# Mutating a minibinder against a bacterial flavin reductase domain protein

The starting design is a 94-residue minibinder that sits against a bacterial FMN-binding flavin reductase domain protein, in a site formed largely by loops.

Target: MKTEWQQALGKMVYGIYVLTTGNGTAINGMVASWVSQVSHDPPLIMAAVHPNRYCHALIRQSGAFVLHVIAKDRKDFLSRFKGPNPTAKFSGLEWRKGKTGCPVLPDCIAYLECAVKESLQPGNHTLFIGEVVAGRLTADADALDTGDYDGVYTGKA

Starting design: SKLIEMLLNKFAKMLEAKASKKELEKQIDEIIKNAKPEDLIEVVAQIIIILGGYLDGNDNLEPNDDVDYLVDKLKARLKKLSKESGNDKYKFYF

Predicted starting complex, target first:
């Protein structure tokens, strides 16, 4: 049974992004929702990533990640990142190496290339704080968010 | 080796089929049992990568306590193996 504050947390709405990263020899991608801009000058983005995700290890090694804003009508794209094989996630995609060396995907309405400036772990996720060093709008469409999933997302530990 | 690759592929398919924690632990044991001692660090790391890759699609939307438990156990084993061998290739996991 959920506590009252867990029920309240379930009312928060988050964007849904695809995060990619790589260390020069390996690349990977994940679905991320705990993402926010946290500074205008310098332009900083926070992405919270659990240490047991493979992307966590790769971000620590590379110091970089790319966030992709996904179109509201492309939530099917997220299923690509549910499998255990990192290489298979990129099969058939015409991705390119970005300014940071991390993959930039064509299947997005915007992307933001981030260089990690610091990180901290106040709870069970690492908060990677990355400076936006490149990015572009690639389409004009509405962004996918957690409200596009049926029912209330409640967030669990 | 070809046997280890086959067993790792089976493990990945078991994850996609949502095998139980008990079934996954049995397959992990089978993989480790068949690995040469000099290959254990790489093999354990590959299992961690497979589990972590599976989790990447289910950040805070679909938590998986069983898989997180397995990753934590394997990271502890990897740390021990790395310390015993002096091989720190995967020290970023621990």
């Amino acid at each position: 049974m959920k506590t009252e504050w867990q029920q309240a947390l379930g009312k928060m709405v988050y964007g849904i992004y695809v995060l990619t990263t790589g260390n020069g020899t390996a690349i990977n991608g994940m679905v991320a929702s705990w993402v926010s801009q946290v500074s205008h000058d310098p332009p900083l983005i926070m992405a919270a990533v659990h240490p047991n995700r493979y992307c966590h290890a790769l971000i620590r090694q590379s110091g970089a990640f790319v966030l992709h804003v996904i179109a509201k009508d492309r939530k099917d794209f997220l299923s690509r990142f549910k499998g255990p094989n990192p290489t298979a996630k990129f099969s058939g995609l015409e991705w390119r190496k970005g300014k940071t060396g991390c993959p930039v995907l064509p299947d997005c309405i915007a992307y933001l290339e981030c260089a990690v400036k610091e990180s901290l772990q106040p709870g069970n996720h690492t908060l990677f704080i990355g400076e936006v060093v490149a990015g572009r709008l690639t389409a004009d469409a509405d962004a996918l968010d957690t409200g596009d999933y049926d029912g209330v997302y409640t967030g669990k530990a | 080796s070809k046997l280890i690759e086959m067993l790792l592929n089976k493990f990945a398919k078991m994850l996609e089929a949502k095998a139980s924690k008990k079934e996954l632990e049995k397959q992990i044991d089978e993989i480790i049992k068949n690995a040469k001692p000099e290959d254990l660090i790489e093999v354990v790391a590959q299992i961690i990568i497979i589990l972590g890759g599976y989790l990447d699609g289910n950040d805070n939307l679909e938590p998986n306590d069983d898989v997180d438990y397995l990753v934590d156990k394997l990271k502890a084993r990897l740390k021990k193996l790395s310390k015993e061998s002096g091989n720190d290739k995967y020290k970023f996991y621990f």

The end of the binder's third helix and the following loop form the centre of the interface, where binder D56 hydrogen bonds to target N28 and V31 and pairs with target K89. Helix 1 rests on target P84, helix 4 gathers around target N52, and the tail lies along target A57 to Q61. All structures and binding effects here are computed estimates that only experiments could confirm.

Each candidate carries binder mutations and is compared with the parent sequence, the best design up to that point.

## 1. Y54D and D59I

Binder Y54 rests on target P84, while binder D59 lightly brushes a pocket that includes target V31 and S33. The predicted effect is strongly negative, and no reliable pose emerges. Losing an aromatic ring against proline may contribute, although the two mutations cannot be separated.

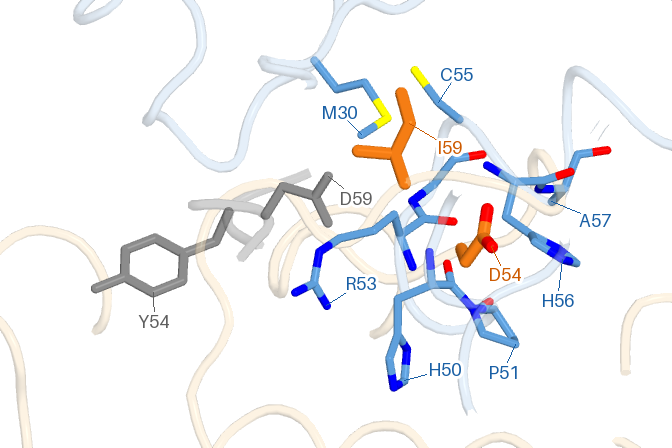
Y54D and D59I laid onto the parent's pose near target M30, R53 and Y54, with old side chains gray, new ones orange and target residues blue. The close-ups each come from a single predicted structure, whose polar contacts are dashed; the text counts only contacts that most of the models share.

## 2. E62D, P63L and K75E

In the binder, E62 forms a salt bridge with target K82, P63 has no steady partner, and K75 hydrogen bonds to target P51 and N52. This candidate is predicted to be severely damaging, leaving its placement uncertain. Aspartate has a shorter reach, and glutamate cannot donate lysine's hydrogen bonds, so either could matter.

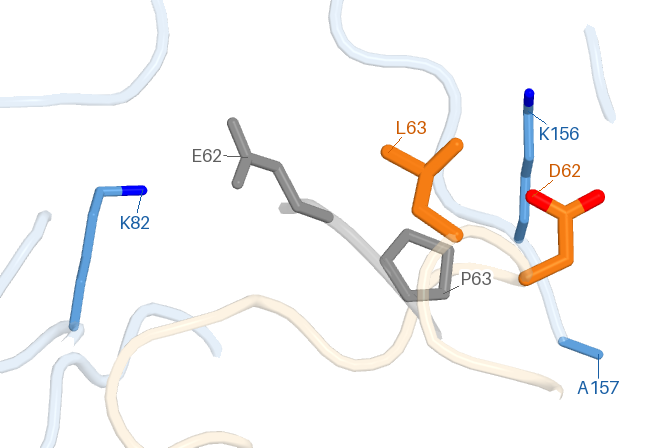
E62D and P63L laid onto the parent's pose near target K82, K156 and A157.

## 3. N60G, D68R and K75R

Binder N60 contacts target S33 and W34, binder D68 engages target N52 and R53, and binder K75 bonds to target P51 and N52. Together the mutations are predicted to diminish binding. Glycine only grazes target Y153, and the arginines at 68 and 75 merely lean on target A157 and P51. Binder D72 also releases target N52, so the loss of helix 4's hydrogen bonds is a plausible cause.

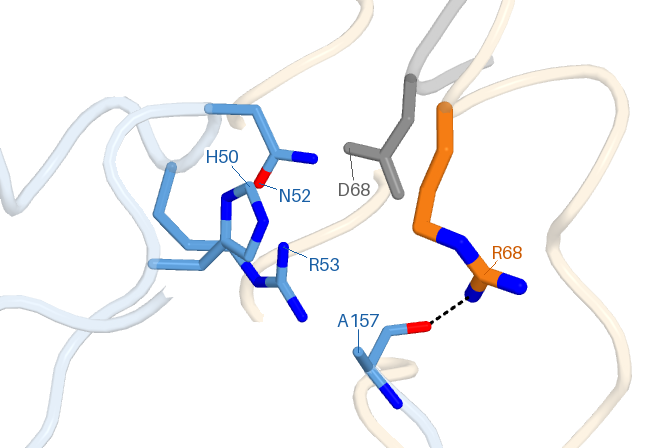
D68R with target H50, N52, R53 and A157.

## 4. L61Q, K75H and F92I

Binder L61 lies against target Y153, K75 bonds to target P51 and N52, and F92 covers target A57 and Q61. The predicted effect is negative. The glutamine reaches target Y14, S33 and W34, and the isoleucine keeps a backbone bond to target R60. However, the histidine loses lysine's hydrogen bonds and binder D68 loses its salt bridge, which may outweigh the gains.

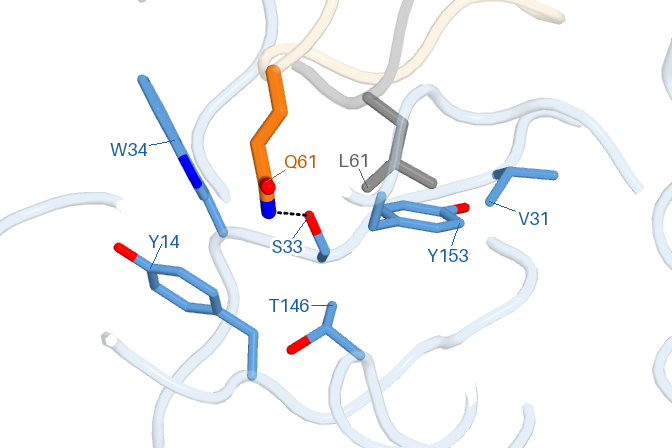
L61Q with target Y14, S33, W34 and Y153.

## 5. G52E and D59Y

Binder G52 skims target N52 to Y54, and binder D59 sits loosely near target V31 to S33. The pair is predicted to diminish binding sharply, and the model cannot settle on a pose. Both replacements add bulk close to the target, so crowding is possible.

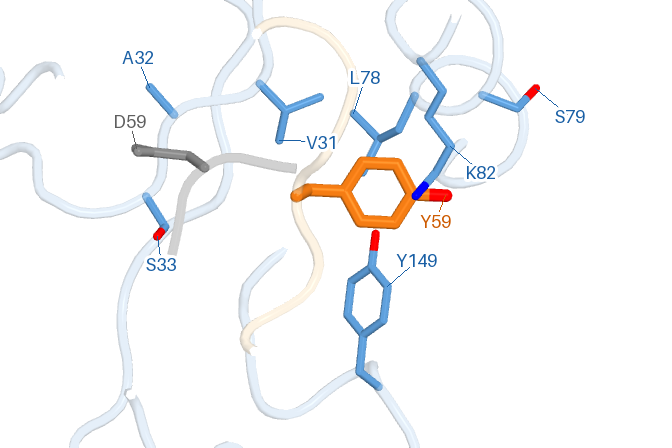
D59Y laid onto the parent's pose near target V31, S33, K82 and Y149.

## 6. I49E and L55F

Binder I49 touches target Y54, while binder L55 lies across target N52 and R53 and bonds to R53 through its backbone. These mutations are predicted to be damaging. The glutamate still meets target Y54, and binder D59 gains a salt bridge to target R53. The phenylalanine, though, loses both the N52 contact and the backbone bond, suggesting that a rigid ring fits less well than leucine.

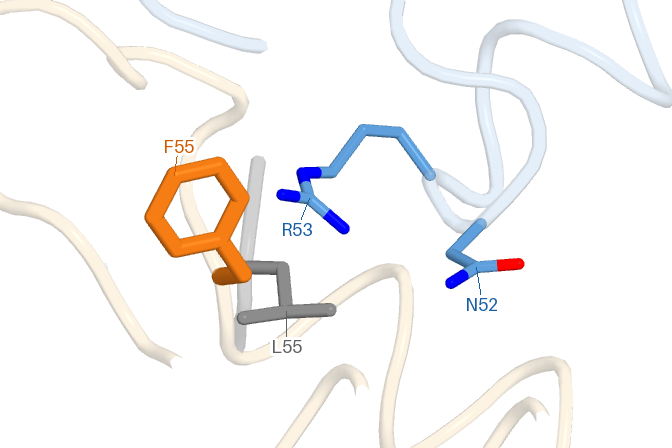
L55F with target N52 and R53.

## 7. I49N, D56Y and F92N

Binder I49 and F92 supply hydrophobic contacts to target Y54 and A57, and binder D56 holds the central polar network. The predicted effect is heavily negative, with no dependable placement. Exchanging a small, well-connected carboxylate for a large ring is the likeliest cause, though it is not tested alone.

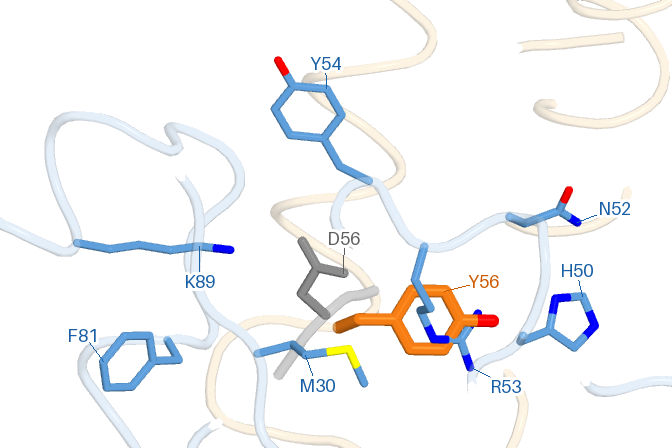
D56Y laid onto the parent's pose near target M30, R53, Y54 and K89.

## 8. I49L, L55I and L61G

These hydrophobic binder residues meet target Y54, N52 with R53, and Y153, respectively. Changing them is predicted to diminish binding. The new L49 adds target P86 and I55 keeps its partners, but G61 has no lasting contact and binder D56 loses its bond to target V31. Removing the leucine beside Y153 may loosen the loop.

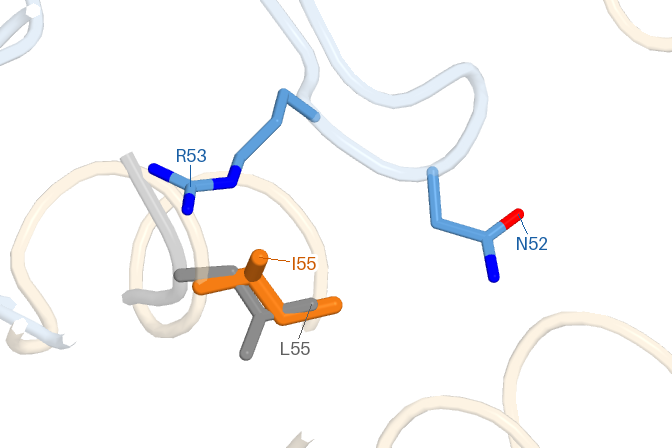
L55I with target N52 and R53.

## 9. L55E, G57Y and L61F

Binder L55 and L61 touch target R53 and Y153, and binder G57 shares a backbone hydrogen bond with target F81. The combination is predicted to be damaging, and its pose is unresolved. Such a close backbone approach may leave little room for tyrosine at 57.

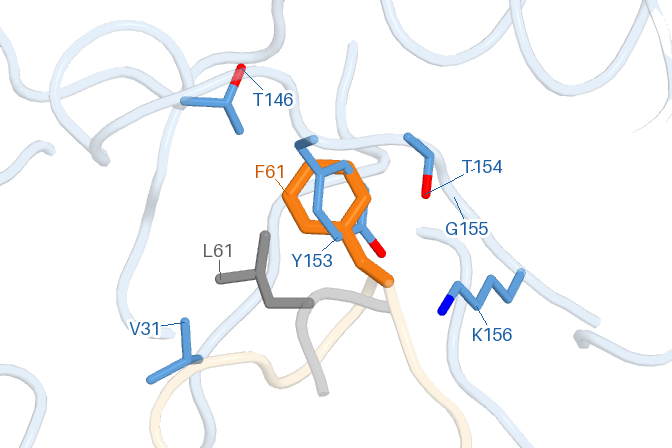
L61F laid onto the parent's pose near target V31, Y153 and K156.

## 10. I50V and E62L

Binder I50 rests on target P84, and binder E62 pairs with target K82. Here the predicted effect is negative. Valine preserves the proline contact, but leucine only brushes target T154, and binder D68 loses its salt bridge to target R53. Giving up charge pairs with little in return may explain the decline.

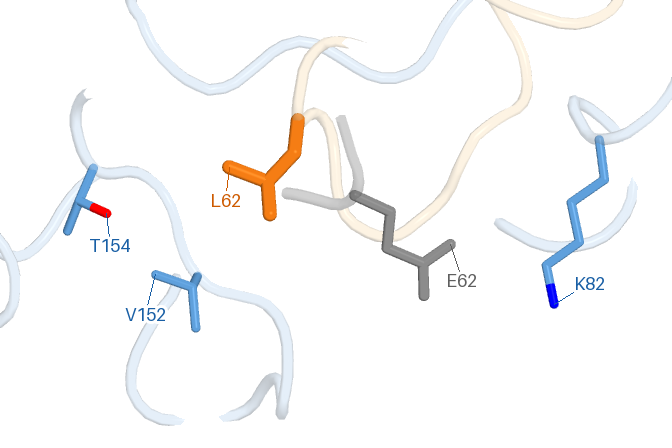
E62L with target K82, V152 and T154.

## 11. G53Y and V71Y

Binder G53 makes a backbone hydrogen bond to target K89, and binder V71 touches target N52. The two tyrosines are predicted to be highly damaging, and no trustworthy complex forms in the model. One or both rings are probably too large for these positions.

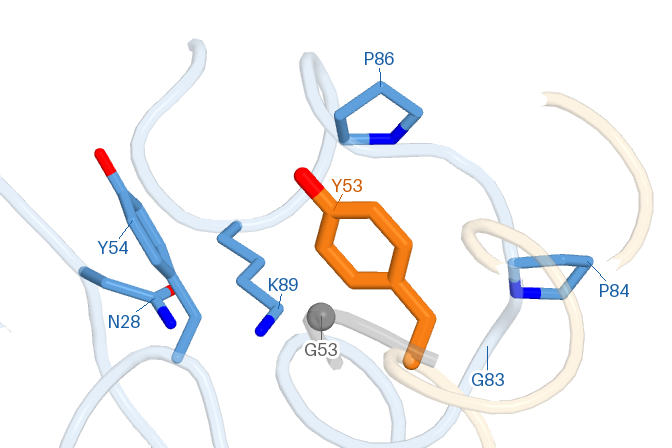
G53Y with target N28, G83, P84, P86 and K89.

## 12. N58D and E62V

Binder N58 just grazes target R53, while binder E62 pairs with target K82. This candidate is predicted to boost binding and becomes the parent sequence. Both new residues make backbone bonds to target R53 and touch target K156, and the aspartate also bonds to the backbone of target A157. Gripping the target's C-terminus apparently outweighs the salt bridges lost at binder positions 56, 62 and 68, although neither mutation can be credited alone.

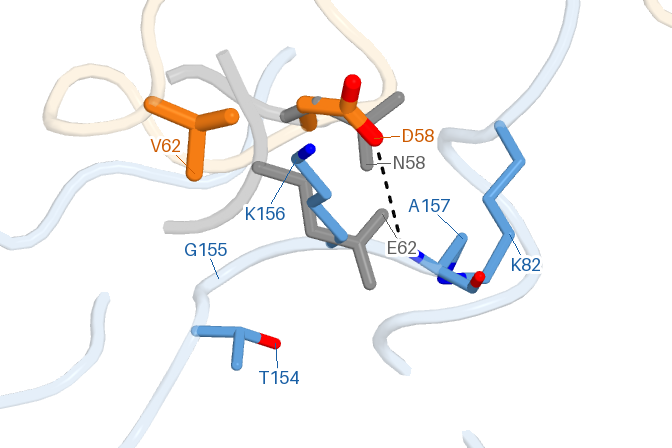
N58D and E62V with target K82, G155, K156 and A157.

## 13. I50V, D58Y and F92N

Binder I50 touches target P84, D58 holds target K156 and A157, and F92 lies against target R60 and Q61. The predicted effect is negative. Valine retains its contact, but the tyrosine and asparagine keep only backbone bonds. The loss at 58 is consistent with a small acid suiting the lysine-bearing end of the target.

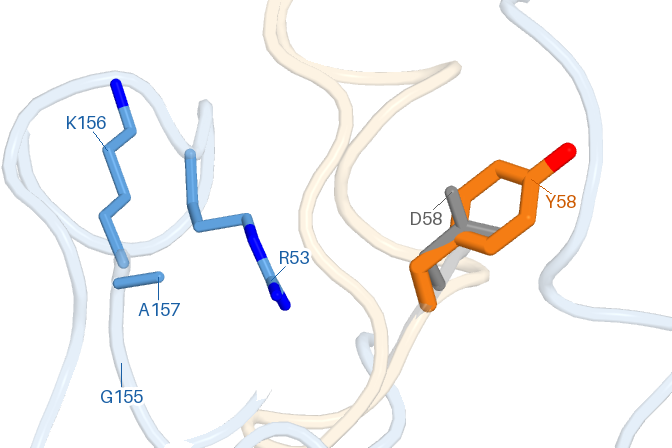
D58Y with target R53, G155, K156 and A157.

## 14. L55Y and D56M

Binder L55 covers target N52 and R53, and binder D56 bonds to target N28 and the backbone of target Y54 and C55. Replacing both is predicted to diminish binding greatly, leaving no credible pose. Methionine cannot reproduce the carboxylate's hydrogen bonds, which probably contributes.

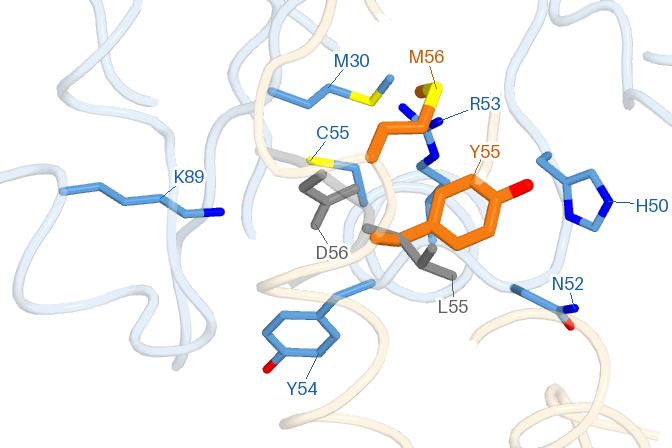
L55Y and D56M laid onto the parent's pose near target N52, R53, Y54 and C55.

## 15. G53S, D68Y and F92A

Binder G53 now only skirts target G83, P84 and K89, D68 bonds to target N52, and F92 touches target R60 and Q61. The set is predicted to be advantageous, and all three mutations are carried forward. Serine hydrogen bonds to target G83 and K89 and nestles against P84 and P86. Tyrosine lies on target H50 and N52, while alanine keeps the backbone bond to target R60. A small hydroxyl side chain seems to fit at 53 where tyrosine may not, but the gain belongs to the set.

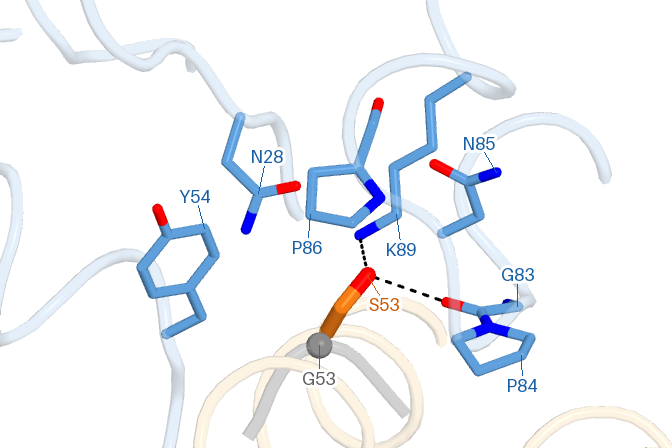
G53S with target G83, P84, P86 and K89.

## 16. N60G and V71T

Binder N60 contacts target W34, A48, R53 and H125, and binder V71 touches target N52. The predicted effect is positive, making this the new parent sequence. Threonine keeps the N52 contact, glycine makes almost none, and binder D59 gains a salt bridge to target K82. Glycine may let the loop resettle, but N60G also appears in the unfavorable candidate 3, so any benefit could depend on context.

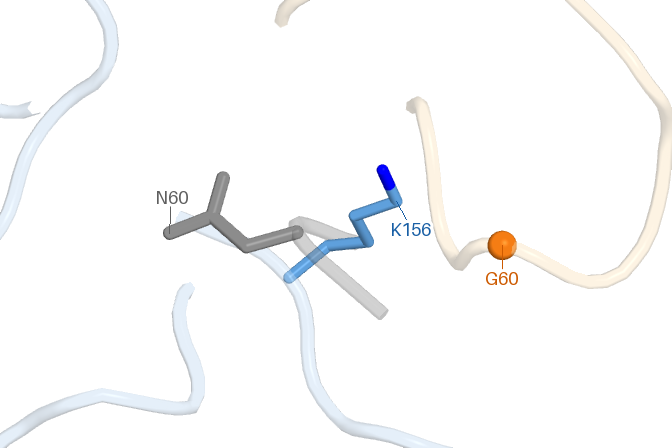
N60G near target K156, with the old binder laid onto the new pose.

## 17. L55I, D59Y and Y93F

Binder L55 meets target N52 and R53, D59 pairs with target K82, and Y93 rests on target Y54 and A57. These mutations are predicted to be damaging. Phenylalanine keeps its contacts, but isoleucine loses N52 and the backbone bond to R53. The tyrosine trades its salt bridge for packing against target V31, Y149 and Y153, and binder S53 loses hydrogen bonds. The added packing seems not to repay these polar losses.

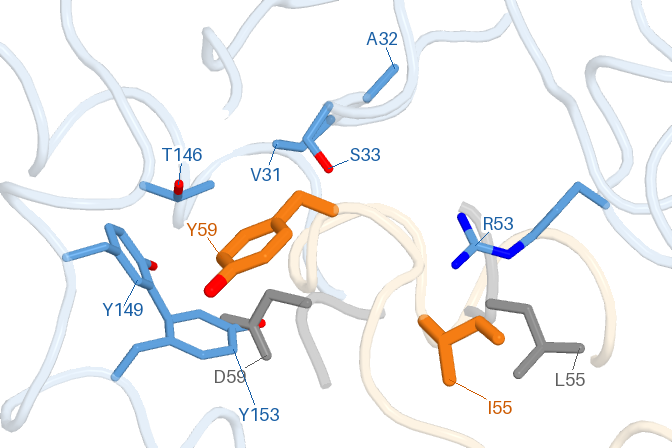
L55I and D59Y with target V31, R53, Y149 and Y153.

## 18. D56E and D58Q

Binder D56 links target N28, V31, R53 to C55 and K89, while binder D58 pairs with target K156. The candidate is predicted to diminish binding drastically and cannot be placed with confidence. Glutamate preserves the charge at 56, so its extra length, the loss of charge at 58, or both may be responsible.

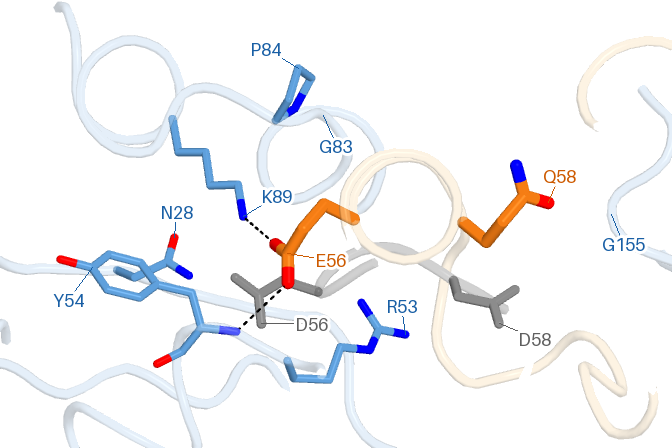
D56E and D58Q with target N28, R53, Y54, K89 and G155.

## The resulting design and what the target favors

The best design is candidate 16, which carries G53S, N58D, N60G, E62V, D68Y, V71T and F92A. It is predicted to bind far better than the start, with a confidently modelled interface.

Final design: SKLIEMLLNKFAKMLEAKASKKELEKQIDEIIKNAKPEDLIEVVAQIIIILGSYLDGDDGLVPNDDVYYLTDKLKARLKKLSKESGNDKYKAYF

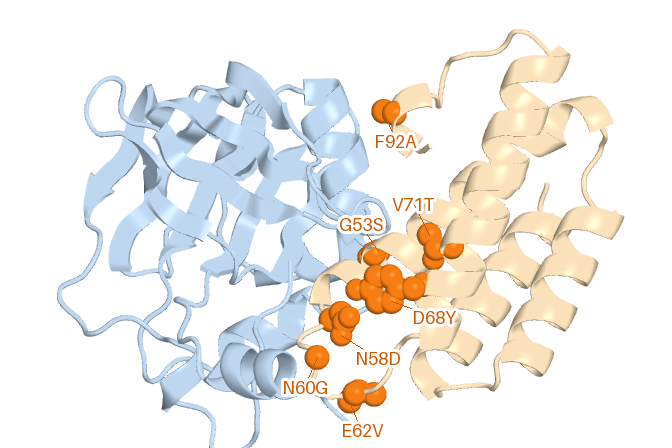
The final complex, with the target pale blue, the binder pale orange and side chains that differ from the start as orange spheres.

The predictions favor compact, polar side chains at the centre of the binder's interface: aspartate at 56 for the network around target N28 and K89, serine at 53 beside target G83, and aspartates at 58 and 59 facing target K156 and K82. Glycine at 57 appears to allow a close backbone approach to target F81.

Around this centre, they favor binder Y54 on target P84 and leucines at 55 and 61 against target N52 and Y153. Helix 4 surrounds target N52 with Y68, T71 and the hydrogen-bonding D72 and K75. In the tail, alanine suffices at 92 beside binder Y93.

Because mutations always come in groups, individual preferences remain inferences. The predictions argue against bulky residues at binder positions 52, 53 and 56 to 59, and against replacing L55, L61 or K75. Above all, they favor keeping D56, since every candidate that alters it fares far worse, even when the charge is preserved.